Interviewer: The target is ribosomal RNA large subunit methyltransferase H from Synechococcus sp.: MALLQPARIRILAIGKLKRAWVAEGVAFYRKRLPGLEVVELKDSTPAKEAEAIRAARKPAERLVLLSEEGRQLSSVGLAELLGGWASERLALVIGGADGHDPTLKQQADVLLSLSELTFPHELARLMLVEQLYRASTILQGGPYHRS

The starting design is a 94-residue minibinder: GKEILKKKYEKIVKKVVKKLVKIFGPEEEKILEERLKELVEVIVKLEGEDLEEKEKKVIEFVRERYEDKYDPEIMIGIKIAVYLAFDKLRKALQ

Structure prediction before any mutation:
């Protein structure tokens, strides 16, 4: 059984959080994921965003893109995937409003979808940190998630 | 009228809640269903305002009414459900 290691995870997110309650929610879950890094990158065209993502990514990080066409996993499935990667360093990437550049998708180790619901990109950051926390509690056997 | 609009909001909210329960698990389902049903009544009373203003007012209502009743995780879940319901309403009207 491998526990999630938030210090090995970096979220690379395009754009700023505009709604205060979203930012508060992100902060709430980040406090529960010590060491998790969130890197905000300037929103622009998908091509320029991809360049910024490449520049921000560390060489040993597994590149995971959040994308509508990605693998759709339950919270338990996501926890199992992340548990299998617990010893790895991850760059989890949230694109801008126009999605990811196709060349960045070709470079990705995995494309993931958090839900059949389409999330506006601002909300996707909140959903991602919530799902990381949920995955952490699943791997620990904690009470937050009930399947 | 208002009754037709209420039924449309209720249908969207119920669909959003069911999908969110698949992500969050079943324990929050009852709370989300009951609270979002109450919020539909608030949404219907705000008819005539644009959807962005309605969303802001409903989010503030959630904070004021429920903040002392629920853990932050549940409060975040309610606000997510509100956001998504308004996103779906906006798309349905365009």
């Amino acid at each position: 059984m491998a526990l999630l290691q938030p210090a090995r995870i970096r979220i690379l997110a395009i754009g700023k959080l505009k709604r205060a309650w979203v930012a508060e929610g992100v902060a709430f879950y980040r406090k529960r994921l010590p060491g998790l890094e969130v890197v905000e990158l300037k929103d622009s065209t998908p091509a320029k965003e991809a360049e910024a993502i490449r520049a921000a990514r560390k060489p040993a990080e597994r590149l995971v893109l959040l994308s509508e066409e990605g693998r759709q996993l339950s919270s338990v499935g996501l926890a199992e995937l992340l548990g299998g990667w617990a010893s790895e360093r991850l760059a989890l990437v949230i694109g801008g409003a126009d999605g990811h550049d196709p060349t960045l998708k070709q470079q990705a180790d995995v494309l993931l979808s958090l839900s059949e619901l389409t999330f506006p990109h601002e909300l996707a950051r909140l959903m991602l940190v919530e799902q990381l926390y949920r995955a952490s509690t699943i791997l620990q056997g904690g009470p937050y998630h009930r399947s | 009228g208002k009754e037709i609009l209420k039924k449309k909001y209720e249908k969207i909210v119920k669909k959003v809640v069911k999908k969110l329960v698949k992500i969050f698990g079943p324990e929050e389902e009852k709370i989300l269903e009951e609270r979002l049903k109450e919020l539909v009544e608030v949404i219907v009373k705000l008819e005539g305002e644009d959807l962005e203003e309605k969303e802001k007012k409903v989010i503030e209502f959630v904070r004021e009414r429920y903040e002392d009743k629920y853990d932050p995780e549940i409060m975040i879940g309610i606000k997510i459900a509100v956001y998504l319901a308004f996103d779906k309403l906006r798309k349905a009207l365009q």

How does it sit?

Designer: Every structure and outcome here is computed, with no binding measurements behind it. The binder's fourth helix lays I76, I80, Y83 and L84 across a hydrophobic target surface that includes W21, F28, F119, L123 and L126. From its first helix, I23 and F24 meet target M127, while K19 and L20 touch target L117.

Interviewer: How would you categorise I23M+E27Y+E73Q?

Designer: Predicted affinity-neutral, so the parent sequence stays. M23 additionally reaches target L114 and F119, while Y27 and Q73 hydrogen-bond to target R146 and Y144. Binder I76 loses target G25 and F28, which may offset those gains.

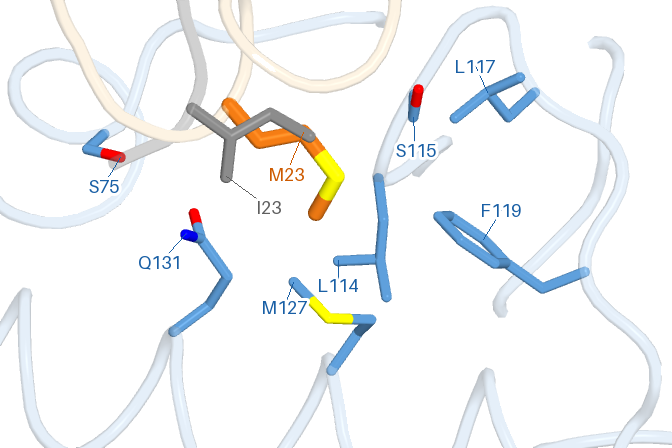
I23M, with the old side chain gray, the new one orange and target residues, including F119 and M127, blue. Only one of the repeated predictions is pictured each time, with dashes for its possible hydrogen bonds; the text follows the consensus of the predictions, so the two can differ.

Interviewer: Would F24L+I80T+Y83K mature affinity?

Designer: No, it sharply erodes predicted affinity. No reliable binding arrangement emerges, so the new contacts are unknown. Binder I80 and Y83 normally cover target W21 and L123, and polar replacements plausibly suit that greasy patch poorly.

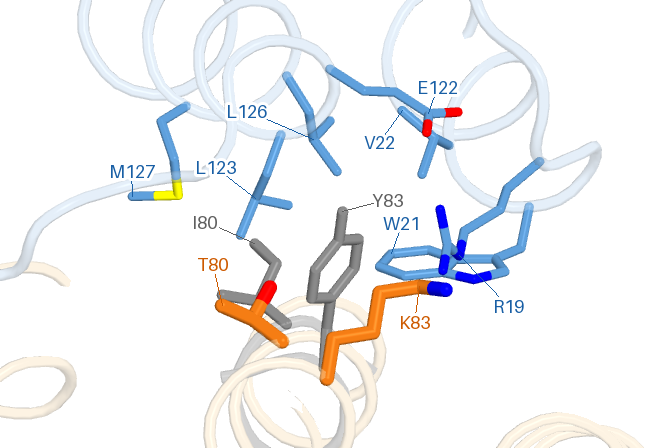
Y83K and I80T overlaid on the parent's pose, near target W21 and L123.

Interviewer: Is K8L+K19Q likely to hurt the interaction?

Designer: No, it is predicted to help, and becomes the parent sequence. Q19 keeps target L117 and adds a hydrogen bond to target E116. L8 makes no lasting contact, but the two effects cannot be separated.

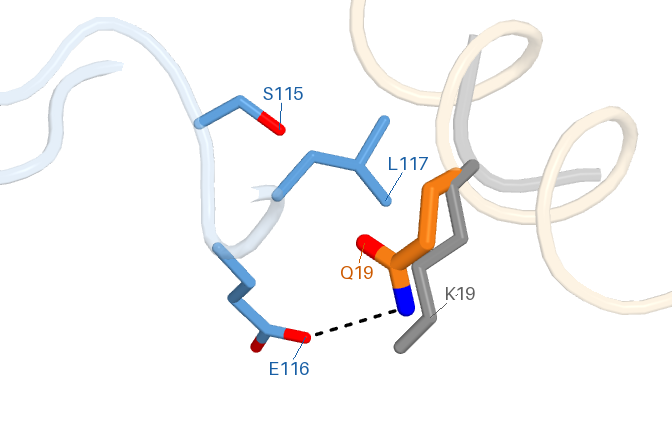
K19Q beside target S115, E116 and L117.

Interviewer: Is the interaction reinforced by Q19R+K79I+D87I?

Designer: No, it is predicted to be severely undermined. Binder R19 loses the hydrogen bond to target E116. Both isoleucines retain their predecessors' target partners, W21 and P120, so the contacts hardly explain so large a drop.

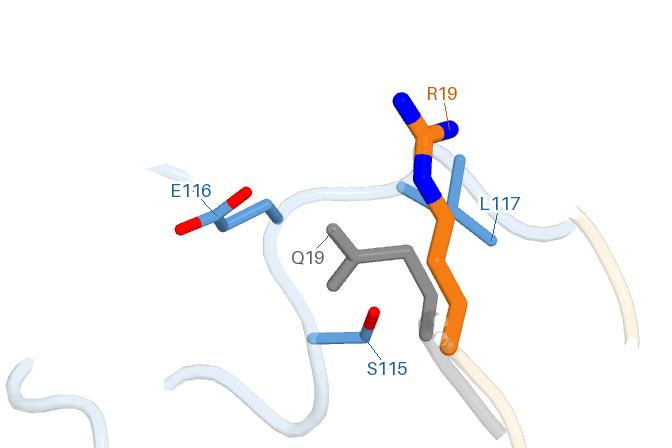
Q19R beside target S115, E116 and L117.

Interviewer: Should I expect E49L+Y83M+D87F+K88H to leave binding intact, or change it?

Designer: Expect a change for the better; this becomes the parent sequence. On the fourth helix, M83 keeps the tyrosine's partners, F87 extends from target P120 to T118 and F119, and H88 hydrogen-bonds to the backbone of target T118. Fuller coverage of this target loop may explain the gain. L49, in a binder loop, has no stable contact.

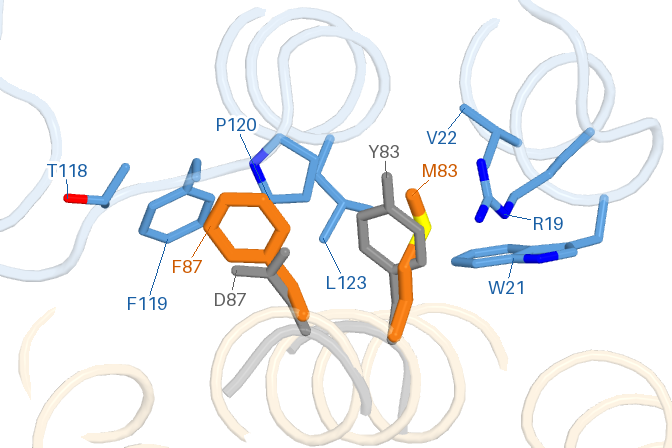
Y83M and D87F near target W21, F119 and P120.

Interviewer: Which category fits E55W+E73R+I76F+L84M?

Designer: Strongly affinity-reducing, as modelled. W55, on the third helix, gives up a salt bridge to target R19, and R73 brings positive charge near target R146. F76 and M84 lose target L126 and L123 respectively, so both charge pairing and packing probably suffer.

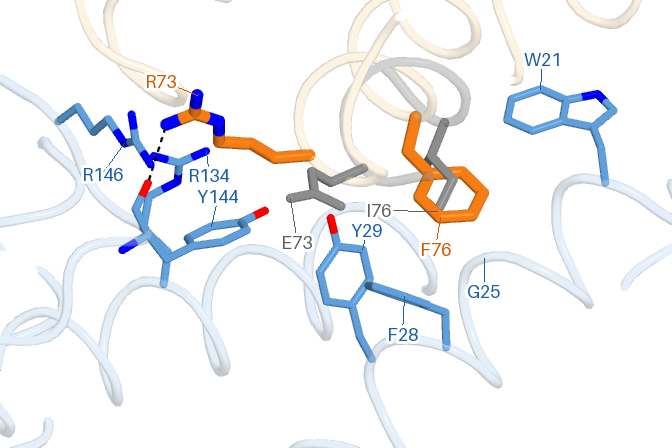
I76F and E73R near target F28, Y144 and R146.

Interviewer: Would K79S+L84K count as affinity-maturing?

Designer: No, computed affinity falls steeply, and the binder cannot be placed with confidence. Serine may be too short to cover target W21 as K79 does, while K84 would put a charge against the target's hydrophobic L117, F119 and L123.

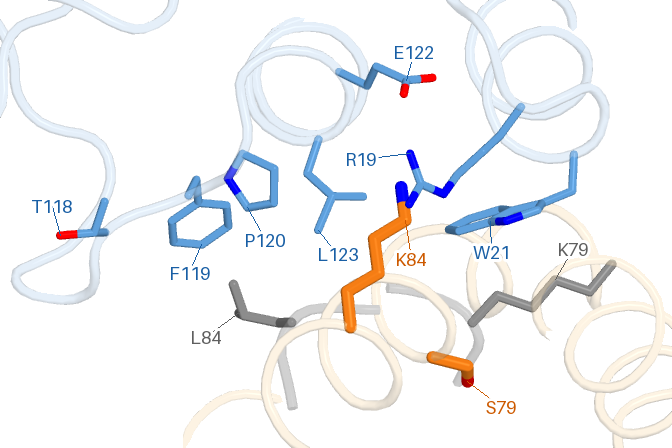
L84K and K79S overlaid on the parent's pose, near target W21, F119 and L123.

Interviewer: Might V16P+F24K+G25Y hurt the interaction?

Designer: Yes, the predicted harm is large. The binder shifts, K24 loses the phenylalanine's contacts with target M127, E130 and R134, and Y25 meets target R146. P16 touches target L117, but proline may distort the first helix.

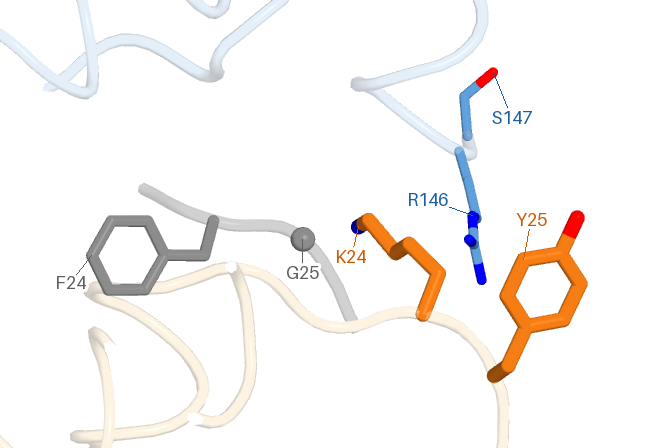
F24K and G25Y near target R146 and S147, with the old binder overlaid on the new pose.

Interviewer: Does E73H+I76V+F87Y+H88Q reinforce binding?

Designer: No, modelled binding weakens. The smaller V76 keeps target L126 but loses G25, F28 and Y29, suggesting an underfilled patch. Q88 retains the hydrogen bond to target T118 without histidine's packing. H73 and Y87 keep their existing partners.

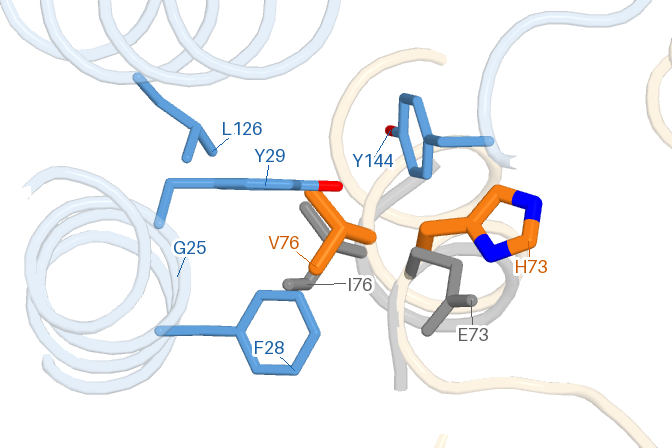
I76V and E73H near target F28, L126 and Y144.

Interviewer: Does Q19L+E27D+E73R+M83Y leave binding intact?

Designer: It changes predicted binding for the worse. L19 cannot make glutamine's hydrogen bonds to target S115 and E116, and the shorter D27 loses a salt bridge to target R146. These losses may matter most, since R73 and Y83 keep the same neighbours.

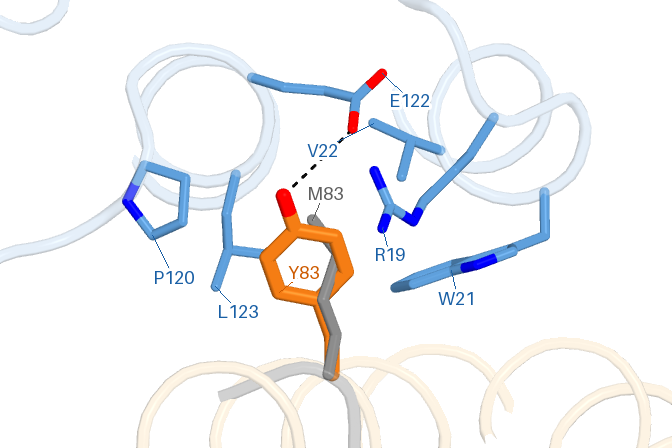
M83Y near target R19, W21 and P120.

Interviewer: How would you classify E28Y+E73P+L84A?

Designer: Predicted affinity-enhancing, and it becomes the parent sequence. P73 touches target F28 as well as Y144, while binder Y28 only grazes the target. A84 keeps just target F119, but binder V16 and L20 now reach target L117 and F119. Perhaps the smaller side chain lets the first helix settle closer.

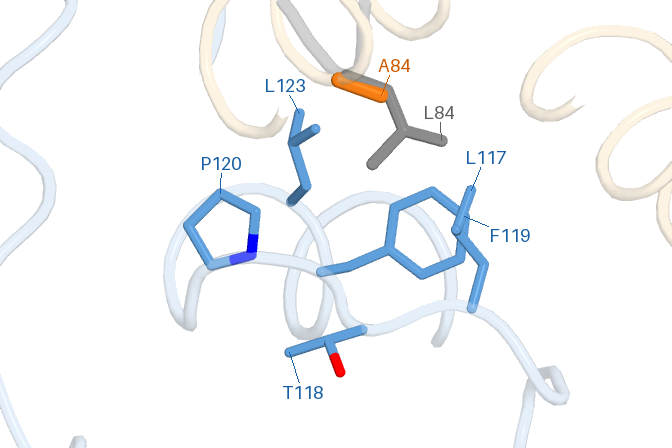
L84A near target L117, F119 and L123.

Interviewer: Is L20F+M83N+F87I affinity-maturing?

Designer: No, expected affinity drops greatly. F20 loses target F119, and I87 trades target T118 and P120 for F119. The short, polar N83 retains only target L123, probably leaving W21 less well covered.

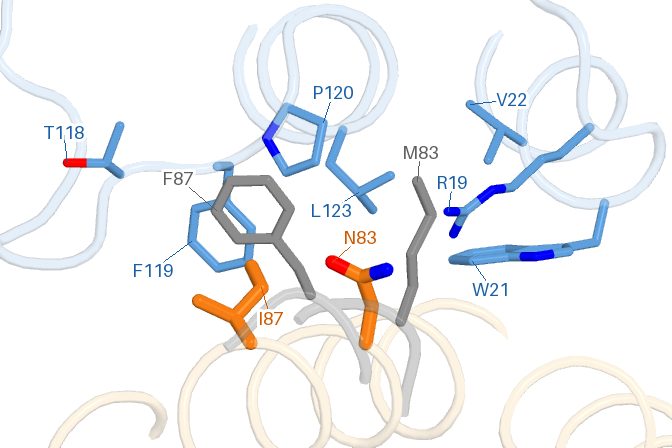
M83N and F87I near target W21, F119 and L123.

Interviewer: Would P73L+I76Q harm the interaction?

Designer: Yes, that is the prediction. L73 adds target Y133, but Q76 loses target G25 and L126. A polar amide seems a poor substitute for isoleucine on this hydrophobic surface.

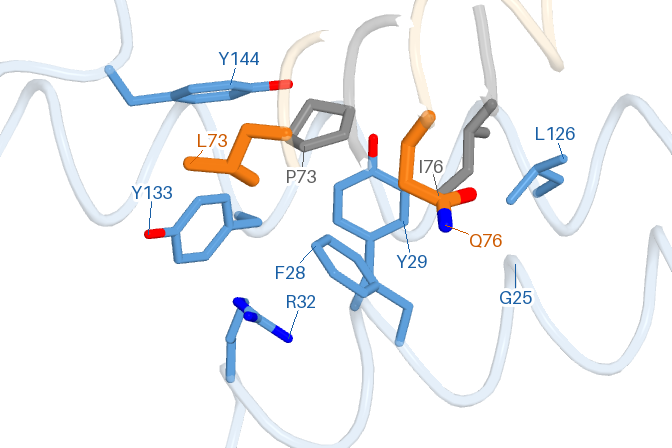
I76Q and P73L near target F28, L126 and Y133.

Interviewer: Is binding likely to be strengthened by A84I+F87L?

Designer: No, it is predicted to weaken. I84 regains target L117 and L123, yet L87 loses target T118, and binder V16 and L20 lose target L117 and F119. Bulk at 84 may hold the first helix away, so more local contact need not help overall.

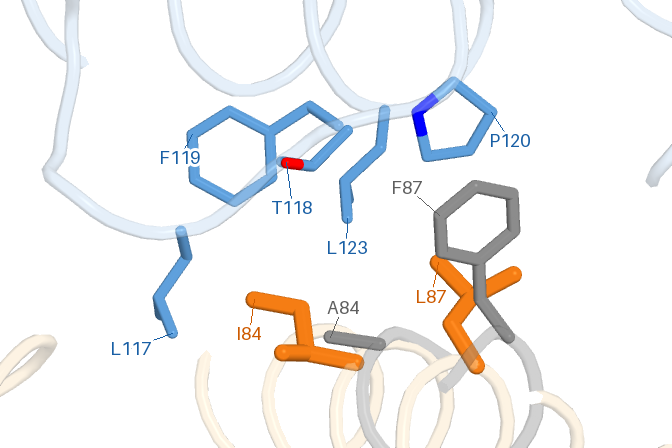
A84I and F87L near target T118, F119 and P120.

Interviewer: Should L20D+F24Y+I59H preserve binding or change it?

Designer: Expect a large change for the worse. D20 loses target F119, an unfavorable neighbour for a charge. Y24 still touches target E130 but loses the backbone hydrogen bond to R134. H59 stays on target W21, while nearby binder E55 loses its salt bridge to target R19.

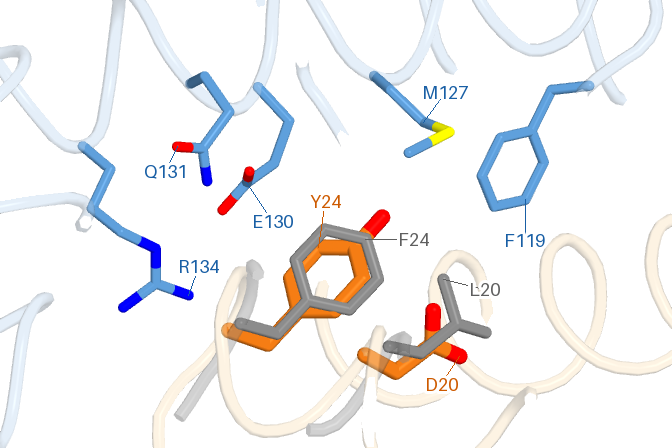
F24Y and L20D near target F119, E130 and R134.

Interviewer: What category does I4S+Q19E+K79M fall into?

Designer: Affinity-neutral in the prediction, so the parent sequence stays. E19 keeps the hydrogen bond to target S115 despite the like charge of nearby E116. M79 rests on target W21 as lysine does, and S4 has no persistent contact.

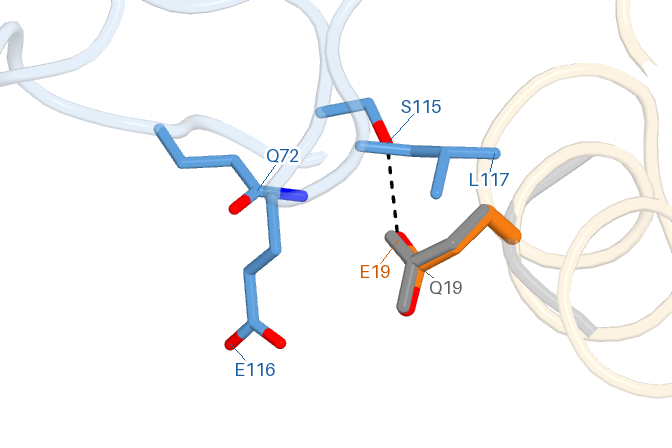
Q19E beside target S115, E116 and L117.

Interviewer: Which design comes out best overall?

Designer: The one carrying K8L+K19Q+E28Y+E49L+E73P+Y83M+L84A+D87F+K88H. It is predicted to be far better than the start, with a confidently modelled interface: GKEILKKLYEKIVKKVVKQLVKIFGPEYEKILEERLKELVEVIVKLEGLDLEEKEKKVIEFVRERYEDKYDPPIMIGIKIAVMAAFFHLRKALQ

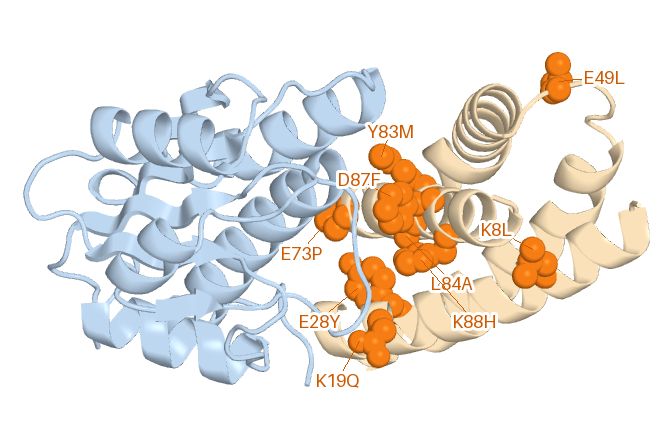
The final complex, with the target pale blue, the binder pale orange and side chains that differ from the start as orange spheres.

Interviewer: What does this target want from a binder?

Designer: The changes come in groups, so individual preferences are inferences. On the binder's fourth helix, the predictions favor well-fitted hydrophobic side chains: I76 against target F28, Y29 and L126, with I80 and M83 over target W21 and L123. For the target loop from L117 to P120, they favor a small A84, an aromatic F87, and H88, which both packs and hydrogen-bonds.

Elsewhere on the binder, they favor a hydrogen-bonding glutamine or glutamate at 19, hydrophobic L20, I23 and F24, and an acidic E55 paired with target R19. They argue against charges at 20, 24 or 84, strongly polar replacements at 76, 80 or 83, and proline at 16. Hydrophobicity alone appears insufficient: every design that resizes I76, or puts isoleucine or leucine at 87, is predicted to fare worse.